User: The target is a DUF6968 domain-containing protein from Streptomyces.

Target sequence: MTPAAHPLGTLIADRRLEAVPRAGEGAPFPLALELGAPYPDPDPSGDWICPCRIDGLDGSEVHEVHGIDGIQALTLAADLLRRLLAQEAEERGLTFTWLGEPGLHAADVLH

Starting nanobody, numbered sequentially: EVQLVESGGGLVQPGGSLRLSCAASGRNVSRYFLAWFRQAPGQEREFVAGITYSGSSTLYADSVRGRFTNSRDNSKNTLYLQMNSLRAEDTAVYYCAADLMWVSGGEVLPVFFDYWGQGTLVTVSS

Structure prediction before any mutation:
Amino acid sequence: MTPAAHPLGTLIADRRLEAVPRAGEGAPFPLALELGAPYPDPDPSGDWICPCRIDGLDGSEVHEVHGIDGIQALTLAADLLRRLLAQEAEERGLTFTWLGEPGLHAADVLH
Amino acid sequence: EVQLVESGGGLVQPGGSLRLSCAASGRNVSRYFLAWFRQAPGQEREFVAGITYSGSSTLYADSVRGRFTNSRDNSKNTLYLQMNSLRAEDTAVYYCAADLMWVSGGEVLPVFFDYWGQGTLVTVSS
Repeated sequence: MTPAAHPLGTLIADRRLEAVPRAGEGAPFPLALELGAPYPDPDPSGDWICPCRIDGLDGSEVHEVHGIDGIQALTLAADLLRRLLAQEAEERGLTFTWLGEPGLHAADVLH
Repeated sequence: EVQLVESGGGLVQPGGSLRLSCAASGRNVSRYFLAWFRQAPGQEREFVAGITYSGSSTLYADSVRGRFTNSRDNSKNTLYLQMNSLRAEDTAVYYCAADLMWVSGGEVLPVFFDYWGQGTLVTVSS
């Protein structure tokens, strides 16, 4: 009997936030920015893949970010999380609370 | 940064073939996802084909699948587009583009690309 695996496989890093909509547009809700361990593309290509997601957005869709090696894939995956968070924040007027500090923007919570 | 220069465009009859080249220059060009876009008069740029960093995986717009073949040669920093069975609707300026990030399953849109060539005109006409 195998326990259920994390959707990213090996989770290597996360950051937990509260997203705060504009007044009257809903209650605050939790988000988690998640990075999985980079792995070689199973197609014998030489590329690498870093899986990542934002748990709590878009059905917590897993994104497979590619790179020429594991460092590039990892670096680009972190950048994708920042871009996705910024895009969602702009579309929905979200700010964030992280480490108890409210009123943060996407650039403030993923550097 | 990377600079991109397309070549190989021209006039061709329907059913004919052309091969486009994109010469890339810059540091570590292999680290870029490379793509072809095209723009017909009065239309937005549209994705044609993309290719991953090592060249192992290629993506095609439905309108060109089976007719166009995308490839790259990282030793020469060159991206190629072999266009067969050309049709009048393939008439466009073809652009080479580069971006650091590619995410499988995502849309490949012009706004995501930082580097562009100046384009090469392909005219398919009898």

All structures and effects here are computed by modelling the interface, not measured.

What happens with the binder's arginine 31 to methionine and serine 104 to phenylalanine?

Model: Predicted affinity decreases. In CDR1, Arg31 makes a backbone hydrogen bond to the target's Gln72. In CDR3, Ser104 hydrogen-bonds to the target's Glu64 and rests against His66. The variant has no reliable placement, so neither substitution can be singled out.

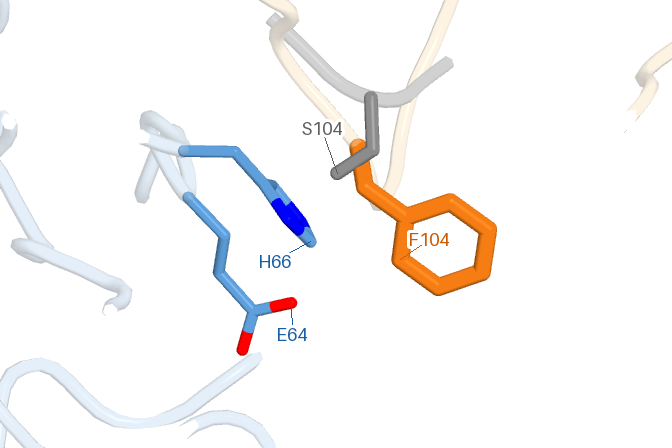
Serine 104 to phenylalanine near Glu64 and His66, with the old side chain gray, the new orange and target residues blue. Each close-up shows one of several predicted models, with close polar atoms joined by dashes; a bond that most other predictions lack is treated as absent in the text.

User: And serine 54 to glycine, in CDR2?

Model: It is a poorer predicted binder, with an uncertain pose. Ser54 hydrogen-bonds to the target's Asp47 through both backbone and side chain. Glycine removes the hydroxyl and adds flexibility, which probably weakens that hold.

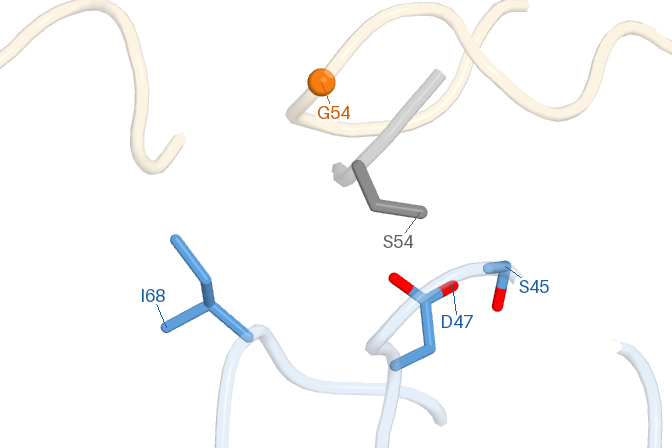
Serine 54 to glycine near the target's Ser45, Asp47 and Ile68.

User: What about methionine 101 to aspartate with tryptophan 102 to threonine?

Model: Computed binding goes down sharply, and no clear pose emerges. In CDR3, Met101 lies against the target's helical Leu76, Asp79 and Leu80, while Trp102 pairs backbones with His66 and packs against it. Aspartate would put charge beside leucines and another acid, and threonine offers less surface. Either could be responsible.

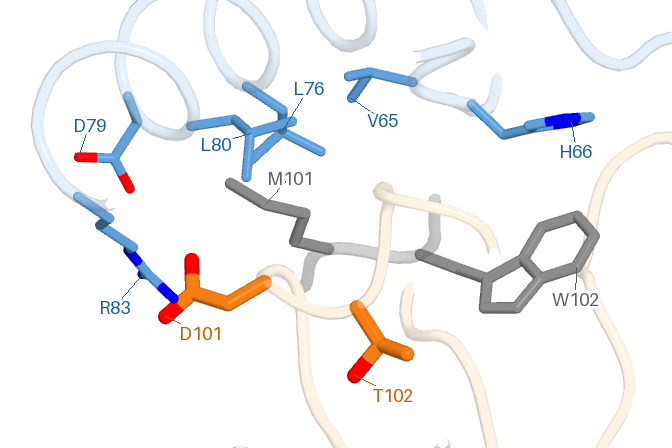
Methionine 101 to aspartate and tryptophan 102 to threonine, overlaid on the earlier pose near the target's His66, Leu76, Asp79 and Leu80.

User: How does serine 30 to threonine fare?

Model: Predicted affinity is essentially unchanged. The extra methyl turns a glancing CDR1 contact with the target's Ile68 into packing. At the target's Asp47, the binder gains a hydrogen bond from Ser56 but loses packing from Tyr53. The starting design remains the incumbent.

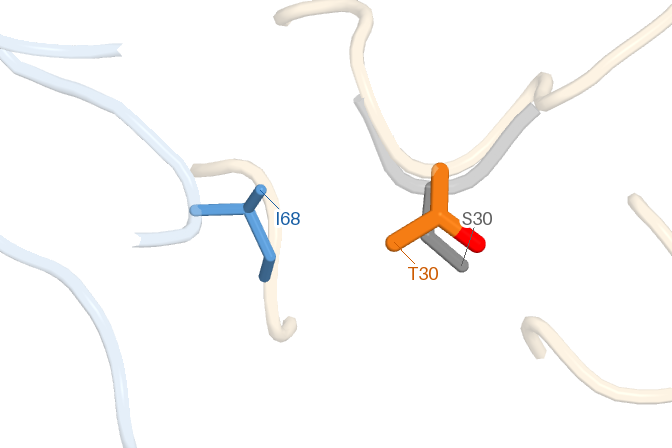
Serine 30 to threonine beside the target's Ile68.

User: Arginine 31 to lysine, together with serine 54 to glycine?

Model: The pair underperforms in silico and cannot be placed reliably. Lysine keeps the charge at the position contacting the target's Gln72, but glycine again removes the hydroxyl that bonds to Asp47. That substitution is unfavorable alone, so lysine need not be at fault.

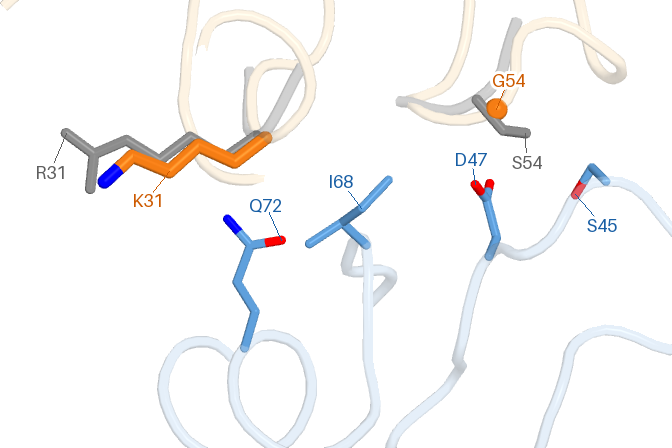
Arginine 31 to lysine and serine 54 to glycine near the target's Asp47 and Gln72.

User: What of serine 54 to lysine with valine 103 to arginine?

Model: Computed binding goes down, leaving the pose unresolved. Besides giving up Ser54's hydroxyl, the variant replaces Val103, which nestles against the target's His63 and Leu80. A long, charged side chain may fit poorly there, though the two effects are inseparable.

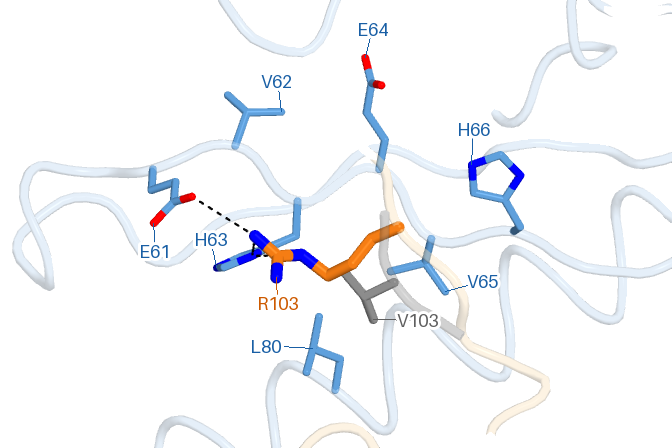
Valine 103 to arginine near the target's His63 and Leu80.

User: And tryptophan 102 to tyrosine with phenylalanine 112 to tyrosine?

Model: This is a much better predicted binder and becomes the incumbent. Tyr102 preserves the backbone pairing and packing with the target's His66. Where Phe112 has no stable contact, Tyr112 packs against the target's Leu80 and makes a backbone hydrogen bond to Arg83.

The pose also shifts. The binder's Asp99 gains a salt bridge to Arg83, and Met101 packs against that arginine. The binder's Tyr53 trades its hydrogen bond to the His66 backbone for one to Asp47, while Arg31 and Thr52 lose theirs. Closer engagement of the target's helix plausibly explains the gain, but neither substitution is isolated.

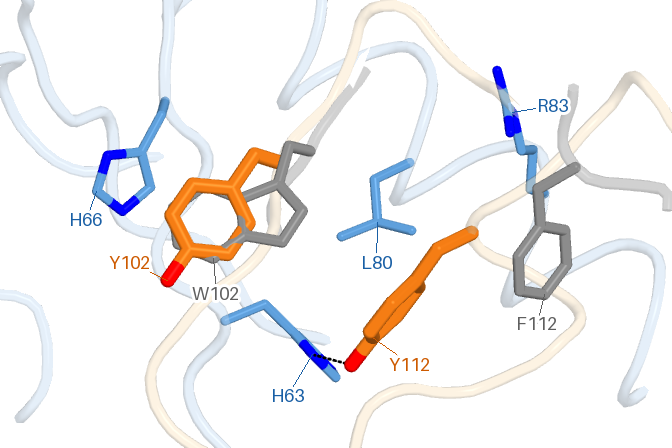
Tryptophan 102 to tyrosine and phenylalanine 112 to tyrosine near the target's His66, Leu80 and Arg83.

User: What do valine 111 to tryptophan and aspartate 114 to glutamine do?

Model: Computed binding holds about level, so the incumbent stays. Its Val111 contacts the target's Arg83 and Gln87, and its Asp114 bridges to Arg83 while sitting near the like-charged Asp79. Neither replacement keeps a lasting contact, and the binder's Asp99 and Met101 also release Arg83. Restored hydrogen bonds from Arg31 and Tyr53, to the target's Gln72 and His66, may compensate.

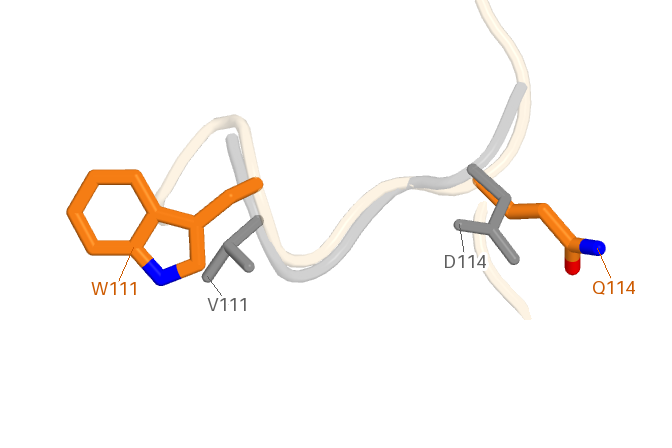
Valine 111 to tryptophan and aspartate 114 to glutamine, with the old binder overlaid on the new pose and no target residue close enough to draw.

User: Methionine 101 to valine, plus valine 103 to asparagine?

Model: Predicted affinity decreases steeply, with no dependable pose. Both original side chains touch the target's Leu80, and Met101 also reaches Leu76, Asp79 and Arg83. Valine is shorter and asparagine is polar, so together they probably undo this hydrophobic packing.

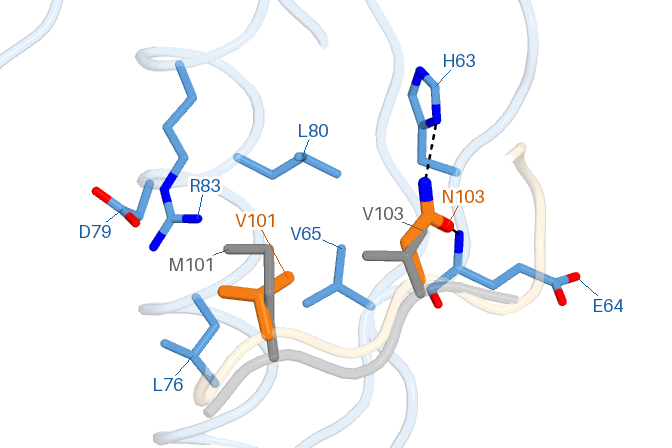
Methionine 101 to valine and valine 103 to asparagine near the target's His63, Leu76 and Leu80.

User: How about leucine 109 to arginine?

Model: It outperforms the incumbent in silico and takes its place. Leu109, in CDR3, has no persistent target contact, whereas arginine forms a salt bridge with Asp58 in a target loop. The gain likely comes from adding this charge pair without sacrificing other contacts.

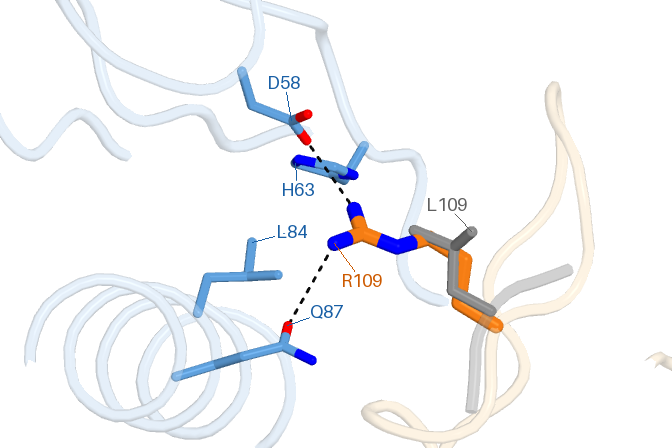
Leucine 109 to arginine near the target's Asp58, His63, Leu84 and Gln87.

User: And aspartate 114 to glycine?

Model: Predicted affinity hardly moves, and the incumbent stands. Glycine gives up the salt bridge to the target's Arg83 but also removes the charge near Asp79, and these effects may cancel. The binder's Met101 trades packing on Arg83 for Asp79, and its Arg31 picks up the target's Ile68.

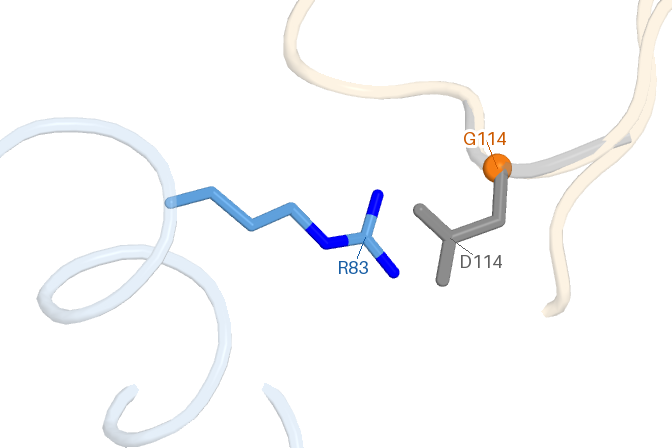
Aspartate 114 to glycine beside the target's Arg83.

User: What about glutamate 107 to proline?

Model: The variant matches the incumbent in silico and is not kept. Glu107 has no regular partner on the target, and proline only grazes Glu61, so this CDR3 position seems peripheral.

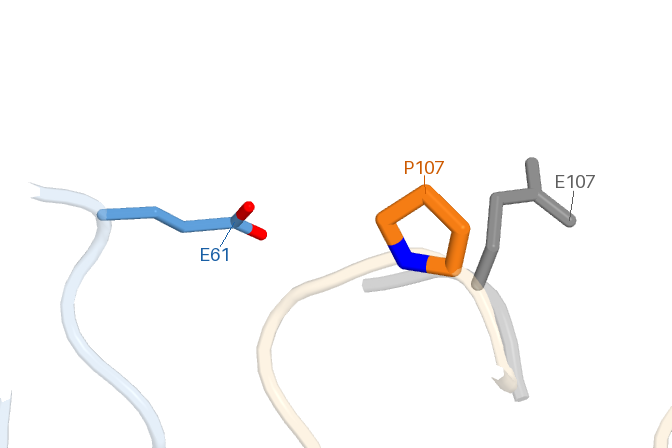
Glutamate 107 to proline beside the target's Glu61.

User: Serine 104 to tyrosine?

Model: That makes a far poorer predicted binder. Tyrosine retains the backbone pairing with the target's Glu64 and packing against His66, but loses serine's side-chain hydrogen bonds to both. The binder's Val103 also comes off the target's Leu80. A small hydroxyl side chain seems to suit this strand better than a ring, consistent with the earlier phenylalanine variant.

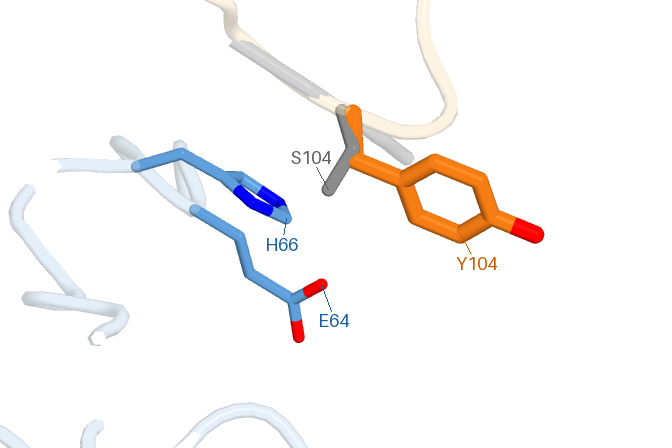
Serine 104 to tyrosine near the target's Glu64 and His66.

User: What happens with aspartate 99 to glutamate?

Model: Computed binding goes down heavily, and the pose becomes uncertain. Asp99 forms a salt bridge with the target's Arg83, and glutamate keeps the charge while adding one methylene. An earlier variant loses that bridge at little cost, so the contact alone doesn't explain this. The extra length may disturb the base of CDR3.

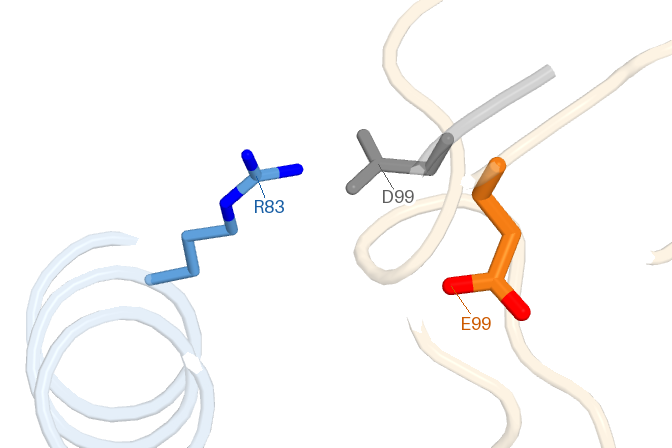
Aspartate 99 to glutamate beside the target's Arg83.

User: Valine 103 to lysine with phenylalanine 113 to tryptophan?

Model: This variant underperforms badly in silico, with no settled placement. Lysine puts a charge where valine packs against the target's His63 and Leu80, a plausible cause. However, Phe113 only brushes the target's Arg83, and a larger ring there could also disturb the loop.

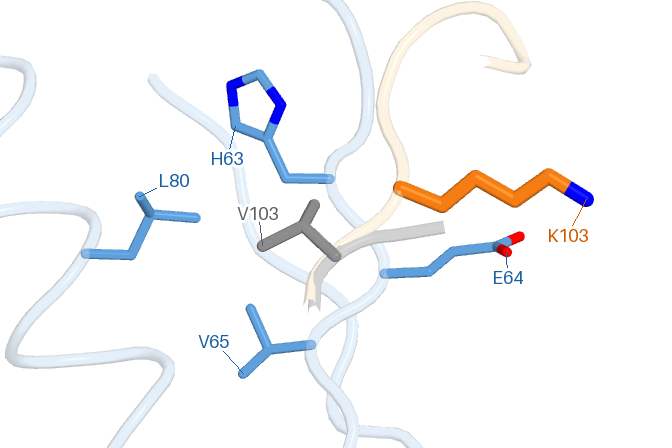
Valine 103 to lysine near the target's His63 and Leu80.

User: And valine 103 to serine with glycine 105 to histidine?

Model: Predicted affinity decreases greatly, and no trustworthy pose remains. Serine offers little hydrophobic surface to the target's His63 and Leu80. Histidine adds bulk where Gly105 skims the target's Glu64 and may restrict the backbone, so both could contribute.

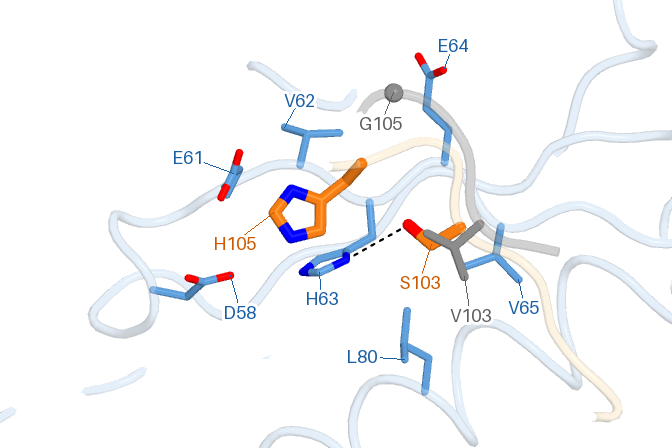
Valine 103 to serine and glycine 105 to histidine near the target's His63, Glu64 and Leu80.

User: Which design comes out best?

Model: The one carrying tryptophan 102 to tyrosine, leucine 109 to arginine and phenylalanine 112 to tyrosine. It is a much better predicted binder than the start, with a moderately confident interface.

Final sequence: EVQLVESGGGLVQPGGSLRLSCAASGRNVSRYFLAWFRQAPGQEREFVAGITYSGSSTLYADSVRGRFTNSRDNSKNTLYLQMNSLRAEDTAVYYCAADLMYVSGGEVRPVYFDYWGQGTLVTVSS

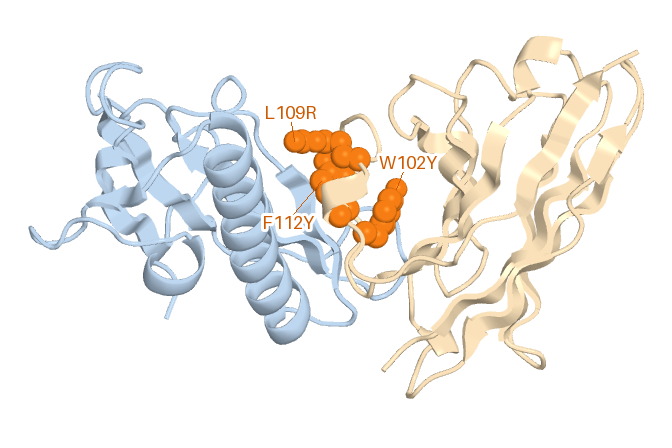
The whole final complex, with the target pale blue, the binder pale orange and the changed side chains as orange spheres.

User: What does this target want from a binder?

Model: The predictions favor a CDR3 that spans the target's strand and helix. Along the strand, the binder's Tyr102 and Ser104 pair backbones with His66 and Glu64, with an aromatic ring favored at 102 and a small hydroxyl at 104. The binder's Leu100, Met101, Val103 and Tyr112 cover the helix's Leu76 and Leu80 with nonpolar surface. Around that core, the binder's Asp99 and Arg109 complement the target's Arg83 and Asp58, while CDR2 hydrogen-bonds to Asp47.

The predictions disfavor bulky rings at binder position 104, glutamate at 99 and, in the starting pose, glycine at 54. Every variant that replaces Met101 with a shorter residue, or Val103 with a polar or charged one, also loses computed binding, though always alongside another substitution. Binder positions 30, 107, 111 and 114 appear more forgiving.